The chemical problem at this site is to cover oily side chains and satisfy the polar backbone of a strand, all within a rim of charged residues. The target is a UspA domain-containing protein from Thermoplasmata, possibly one domain of a longer chain. Every structure and outcome here is computed, and none has been tested by experiment.

Target sequence: MKILIAYDGSDSSKKAVELVSKIVKSGDEVVLLTVIPAELLSSTFTKMLLPTIDLSSVAKDSSFKERAEETLREAAKKIENKVAKVETVVETGDPADEILVTAKSKACDLIVVGYKGYGREGRFLIGSVTDKVVRHAYCSVMVVR

Starting binder: NPRPERNRRYLERTYARLAARMEAVTGGSGAASLAYEIDGEIATLVFENVIAVLPATIDLDDEEFARYLDYFAETVRRLLDLMEREIEEARQ

This is the structural model for those sequences.
């Protein structure tokens, strides 16, 4: 089974990696994907703070990618000895679109995404990224809380 | 895709097998819960802190739907096997 895990370093994405690491089999393949939101790089707040923040960090997409790749390598260590292959991928763009595109291009059988908080009264609430992935996925989506 | 009836029946059979496995693992204690829902072209299967969502009819033929449902069902079986191991370890 080839499994894509969307990983942003949040608690829910860390739980997703941990859960998958406990259930994978040696014949499985895993794709760990981090999406750097394009809005993060061009937000009004970020533009306002450019002169006062580490300009090399904000002005260069490679700095965000290097940090994301480092974080993905640490997550990959939890899985890589349990499966046939782990691949780390960093993309920039809309998180839902990049998850869907990467899953299809890598021929993934399952998409694993994190959950975005509870609604009122503790009912399960799917975030906007997760909702879009679910609505447009060609394969099963597993949402981890 | 004009196949929602066939996909619904396959989901229901798959749910029944998973529910039987869950009952066997938990002994009917309520330590886990499994539910499913079909809403238009989306099938939702909920097991504990995990929600699997299947595109029930979108652009999948019957064999493709069955294959992806089988991948999800395998995932749930692995979660139940993990739970069974954890229960066993807690008794030692």
């Amino acid at each position: 089974m080839k499994i894509l895990i969307a990983y942003d370093g949040s608690d829910s994405s860390k739980k997703a990696v941990e859960l998958v690491s406990k259930i994978v089999k040696s014949g499985d393949e895993v794709v760990l994907l981090t999406v750097i939101p394009a809005e993060l790089l061009s937000s009004t707040f970020t533009k306002m703070l450019l002169p006062t923040i580490d300009l090399s960090s904000v002005a260069k997409d490679s700095s965000f990618k290097e940090r994301a790749e480092e974080t993905l390598r640490e997550a990959a260590k939890k899985i890589e000895n349990k499966v046939a292959k782990v691949e780390t991928v960093v993309e920039t763009g809309d998180p839902a679109d990049e998850i869907l595109v990467t899953a299809k291009s890598k021929a993934c059988d399952l998409i694993v995404v994190g959950y975005k908080g509870y609604g009122r009264e503790g009912r399960f609430l799917i975030g906007s990224v997760t909702d879009k992935v679910v609505r447009h996925a060609y394969c099963s989506v597993m949402v981890v809380r | 895709n004009p196949r929602p009836e066939r996909n619904r029946r396959y989901l229901e059979r798959t749910y029944a097998r998973l529910a039987a496995r869950m009952e066997a693992v938990t002994g009917g204690s309520g330590a886990a819960s499994l539910a499913y829902e079909i809403d238009g072209e989306i099938a939702t299967l909920v097991f504990e802190n995990v929600i699997a969502v299947l595109p029930a009819t979108i652009d999948l033929d019957d064999e493709e739907f069955a294959r992806y449902l089988d991948y999800f069902a395998e995932t749930v079986r692995r979660l139940l096997d993990l739970m069974e191991r954890e229960i066993e370890e807690a008794r030692q």

Binder residues N49, I51 and V53 begin with backbone hydrogen bonds to target R145, V143 and V141, respectively. Alongside them, the binder's second helix runs from target Y138 past M1 to I23 and K22. Mutated positions always belong to the binder.

In round 1, the binder bearing Y to R at position 68 is predicted to stick far worse than the starting design. This helix tyrosine packs against target Y138 and C139 and hydrogen-bonds to S140 through the backbone. The variant cannot be placed reliably, which suggests that arginine does not replace the ring's packing in these surroundings.

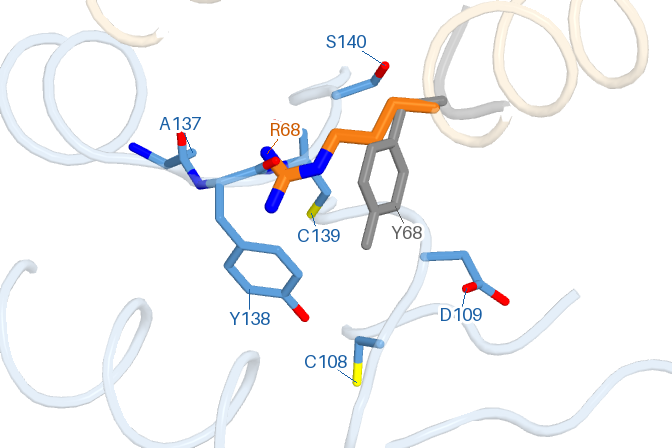
Y to R at position 68, overlaid on the earlier pose near target Y138, C139 and S140, with the old side chain gray, the new one orange and target residues blue. In every panel, a dashed line is a polar contact in that particular model; the discussion ignores those that don't recur across predictions.

Round 2 changes I to D at position 51, and the modelled hold is far weaker. The loop isoleucine rests on target F124, and no dependable pose emerges without it. With the strands aligned this way, a short carboxylate may be costly to set beside that aromatic ring.

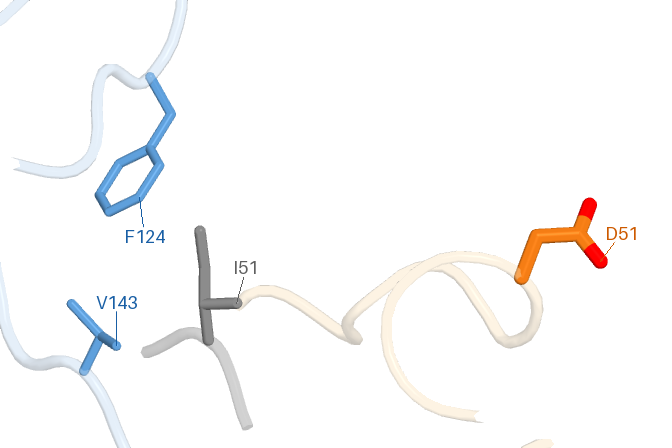
I to D at position 51, overlaid on the earlier pose beside target F124 and V143.

Round 3 combines L to K at position 60, Y to W at 68 and L to I at 79, which greatly weakens predicted binding. L60 only grazes target Y138, but Y68 packs there and L79 covers target L19 and I23. A larger ring or a differently branched chain could spoil either fit; the uncertain pose cannot tell us which.

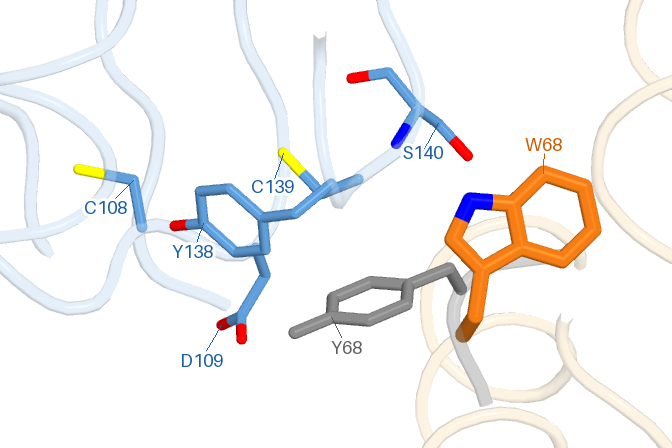
Y to W at position 68, overlaid on the earlier pose near target Y138, C139 and S140.

In round 4, the binder bearing Y to T at position 71 and R to D at 78 is expected to stick far worse, and it finds no convincing pose. Y71 packs on target M1 and D109, while R78 forms a salt bridge with target D28 and a hydrogen bond to the backbone of I23. Threonine has less reach, and aspartate would repel D28, so either mutation could be responsible.

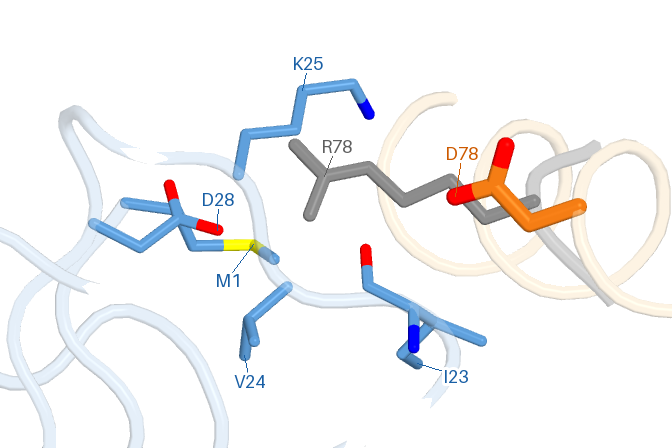
R to D at position 78, with target I23, K25 and D28.

Round 5 changes I to K at position 51, and the predicted hold is stronger. The backbone bond to target V143 survives, packing on target F124 disappears, and binder E74 gains contact with target M1. These changes do not readily explain the gain, although lysine, unlike aspartate, may be long enough to carry its charge out to water. K51 is carried forward.

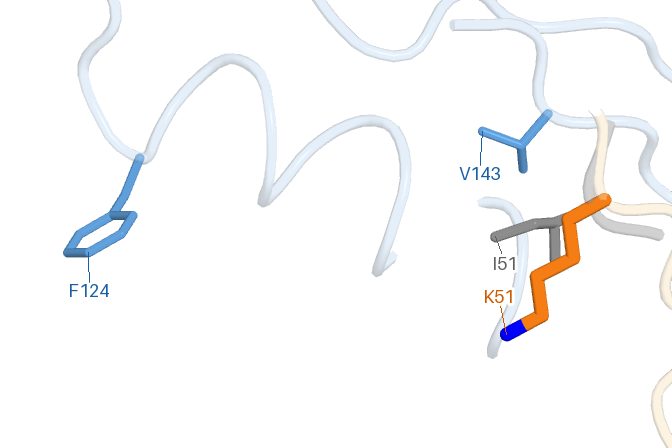
I to K at position 51, beside target F124 and V143.

Round 6 brings D to S at position 59, Y to R at 68 and Y to H at 71, which greatly improves predicted binding. R68 packs on target Y138 and hydrogen-bonds to its backbone. H71 keeps the packing on target M1 and D109 and adds a hydrogen bond to D109, a natural partner for a ring NH. S59 makes no lasting contact, though nearby binder T57 and I58 now meet target H136 and C139. All three mutations are kept, and none can take sole credit. The arginine that fared badly in round 1 evidently depends on its context.

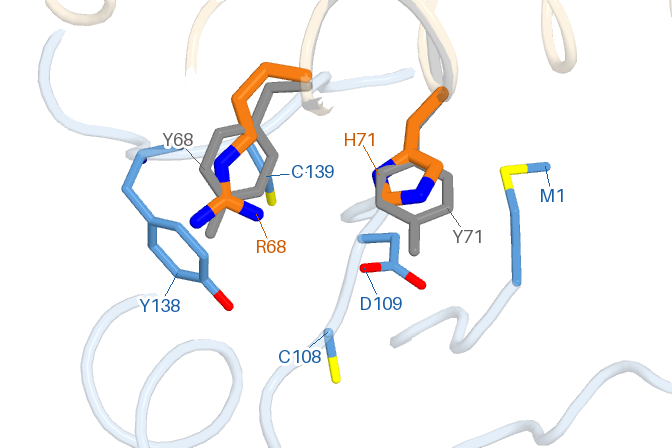
Y to R at position 68 and Y to H at 71, with target M1, D109 and Y138.

In round 7, the binder bearing P to L at position 55 is predicted to stick far worse than the best design so far. This strand proline lies against target A137 and C139, and the variant has no well-defined placement. Its compact, rigid ring may suit the present strand alignment better than a projecting leucine.

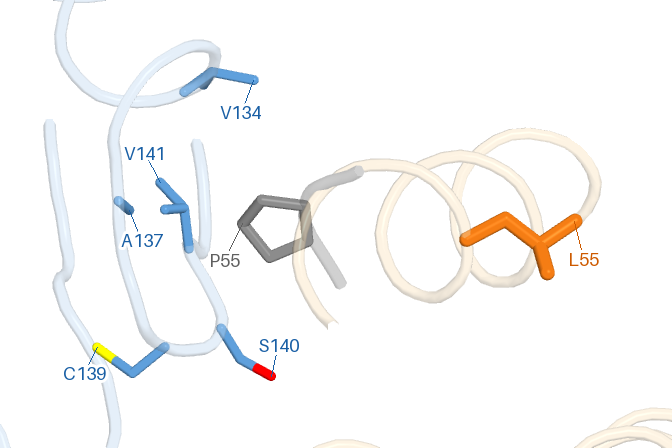
P to L at position 55, overlaid on the earlier pose near target V134, A137 and C139.

Round 8 pairs L to G at position 54 with R to K at 78, and the computed hold is far weaker, with no trustworthy pose. L54 only brushes target S140, but glycine could loosen the binder's strand. Lysine keeps the charge facing target D28 while offering fewer hydrogen-bond donors. This round cannot separate the two effects.

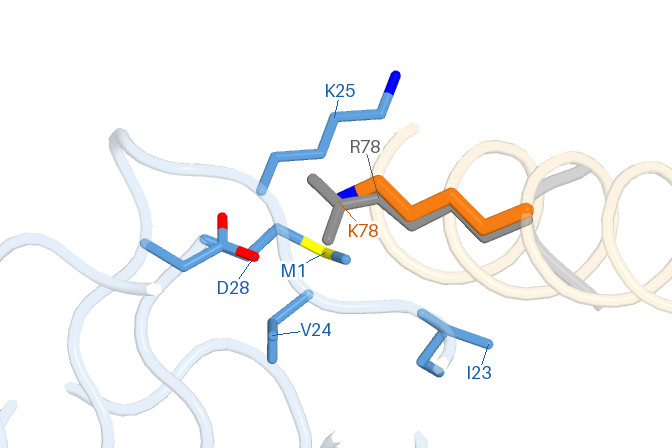
R to K at position 78, overlaid on the earlier pose near target I23, K25 and D28.

Round 9 combines V to L at position 50, T to A at 57 and R to V at 68, which greatly weakens predicted binding. V50 sits against target L19 and M142, while T57 and R68 hydrogen-bond to the backbone of target A137 and Y138. Alanine and valine lack polar side chains, and leucine adds bulk; any of these might explain why the pose becomes uncertain.

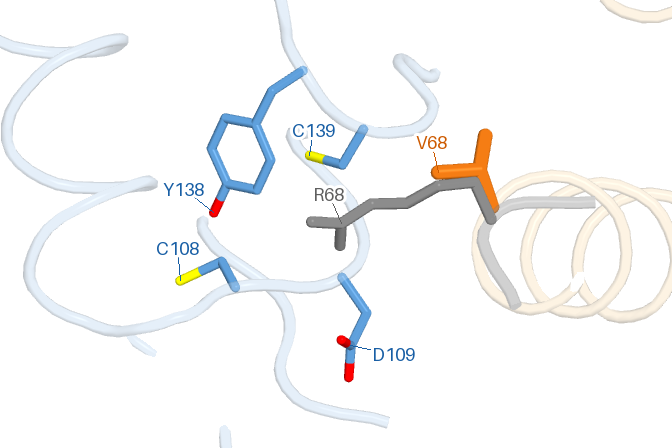
R to V at position 68, overlaid on the earlier pose near target Y138 and C139.

In round 10, the binder bearing V to L at position 50 and L to A at 54 is expected to stick far worse, again without a reliable pose. Leucine may crowd target L19 and M142. Alternatively, L54 may support the binder's own fold despite its slight target contact. Both positions have featured in earlier losses, but neither is tested alone.

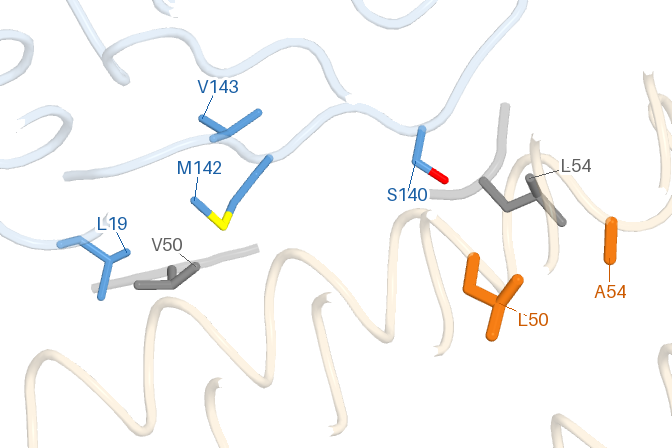
V to L at position 50 and L to A at 54, overlaid on the earlier pose near target L19, S140 and M142.

Round 11 changes N to S at position 49, V to A at 50 and V to Y at 53, and the modelled hold is far weaker. All three lie along the segment that pairs with target V141 through R145, and no clear binding mode remains. Backbone bonds need no particular side chain, so lost packing at 50 or crowding by tyrosine at 53 are plausible causes.

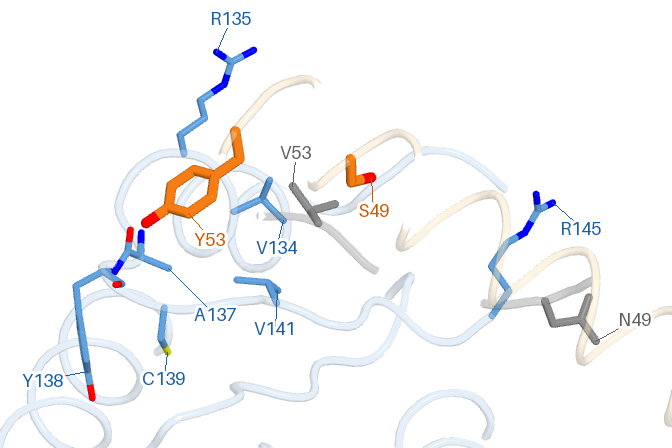
V to Y at position 53 and N to S at 49, overlaid on the earlier pose near target V134, V141 and R145.

Round 12 pairs K to D at position 51 with P to L at 55, which improves predicted binding. The pose shifts as the strand pairing slides by two residues: binder D51 now pairs with target R145, V53 with V143, and L55 with V141. Leucine supplies the backbone NH that proline lacks and packs on target V134. D51 lies against target L19, leaving F124 to binder V53, while binder E48 gains a salt bridge with target R145.

Aspartate at 51 and leucine at 55 each fared far worse separately, in earlier designs. Together they appear to favor a new alignment that accommodates both, and both are carried forward.

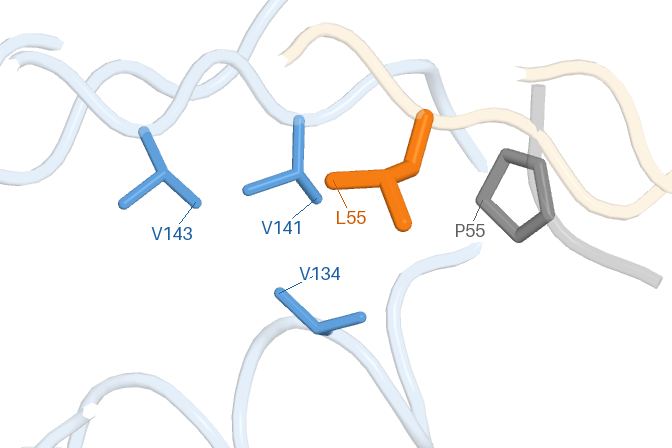
P to L at position 55, with the old binder laid onto the new pose beside target V134, V141 and V143.

In round 13, the binder bearing V to S at position 53, L to A at 82 and R to F at 85 is predicted to stick about as well as the best design so far. Packing on target F124 is lost, contact with target K22 and I23 thins, and binder E48 loses its salt bridge to R145. However, S53 keeps its backbone bond to target V143 and gains a hydrogen bond to R145, while binder A52 picks up target V144 and R145. Gains may offset losses, and the mutations are not kept.

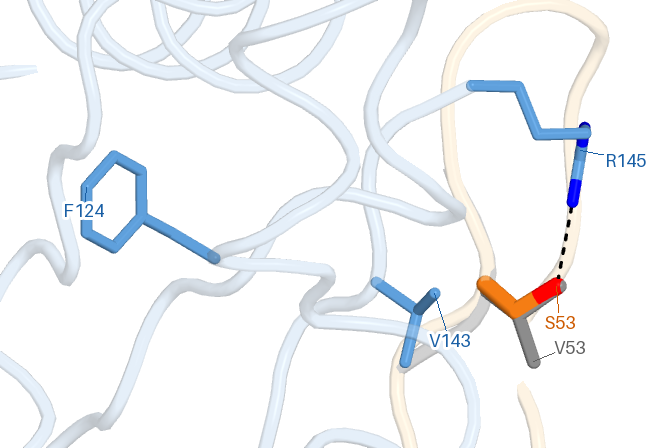
V to S at position 53, with target F124, V143 and R145.

Round 14 changes F to Y at position 72 and E to V at 74, and the computed hold is essentially unchanged. Either ring merely skims target S140, and valine packs on target M1 as glutamate does. The charge at 74 thus seems dispensable here. The best design so far stands.

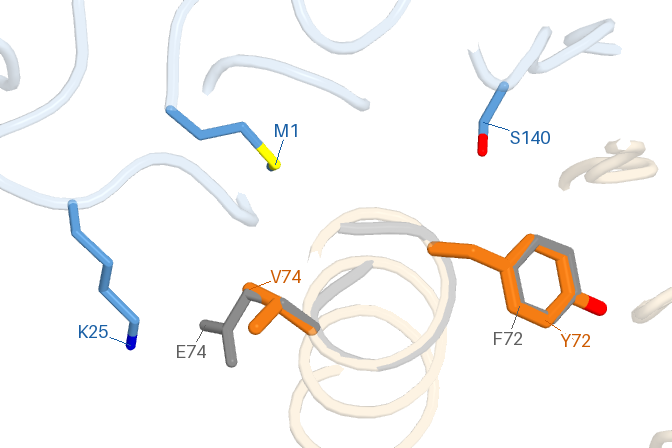
E to V at position 74 and F to Y at 72, with target M1, K25 and S140.

Round 15 makes R to K at position 78 alone, which has no appreciable effect on predicted binding. Lysine preserves the salt bridge to target D28 and the hydrogen bond to the backbone of I23, although binder E86 loses its bridge to target K22. This casts suspicion on the glycine in round 8, but the pose has changed since then. R78 stays.

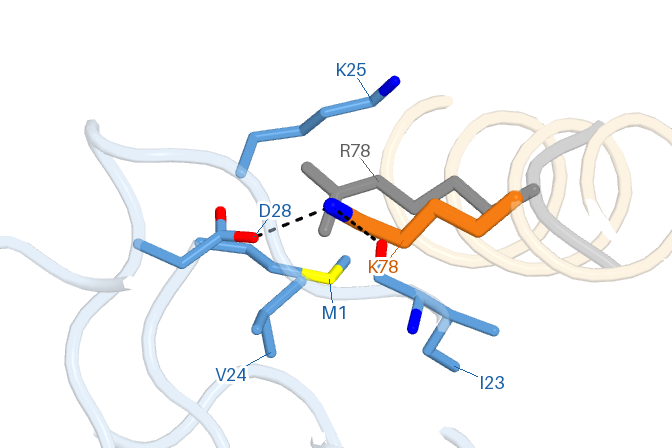
R to K at position 78, with target I23, K25 and D28.

In round 16, the binder bearing V to A at position 50, D to I at 51 and R to K at 68 is expected to stick far worse, and its placement is unresolved. V50 now hardly meets the target. Isoleucine at 51 may undermine the shifted alignment, or lysine may fail to reproduce arginine's contacts with target Y138. None of the mutations is kept.

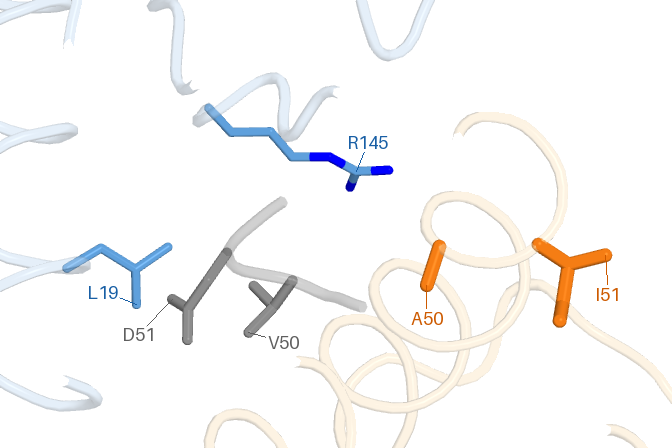
D to I at position 51 and V to A at 50, overlaid on the earlier pose near target L19 and R145.

The best design overall comes from round 12. It carries D51, L55, S59, R68 and H71, has a confidently modelled interface, and is predicted to bind far better than the start.

Final binder: NPRPERNRRYLERTYARLAARMEAVTGGSGAASLAYEIDGEIATLVFENVDAVLLATISLDDEEFARRLDHFAETVRRLLDLMEREIEEARQ

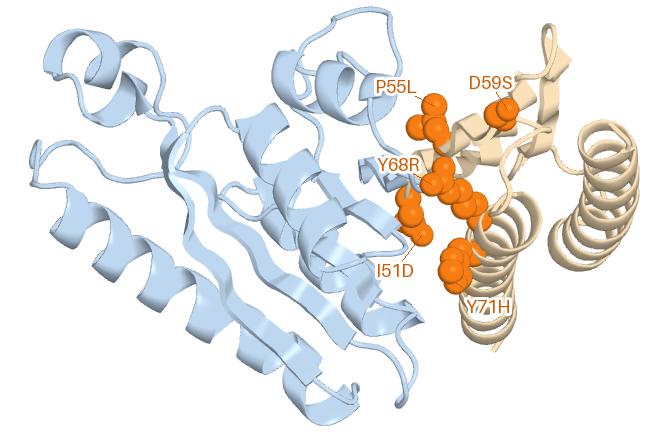
The final complex, with the target pale blue, the binder pale orange and side chains that differ from the start as orange spheres.

The predictions favor a binder whose positions 51, 53 and 55 pair through the backbone with target R145, V143 and V141. Aspartate at 51 and leucine at 55 are favored as a pair, with an acid at 48 facing target R123 and R145. On the helix, the favored combination is arginine at 68 against target Y138, histidine at 71 beside D109, a long positive side chain at 78 reaching D28, and leucine at 79 over L19, I23 and M142. Positions 72, 74, 82 and 85 appear more forgiving, and 53 can accept serine.

Combinations that shorten L54, alter V50, put a large ring at 53 or reverse the charge at 78 are disfavored, though individual blame remains uncertain. Above all, the predictions caution against judging a side chain apart from its neighbors and the strand alignment in which it sits.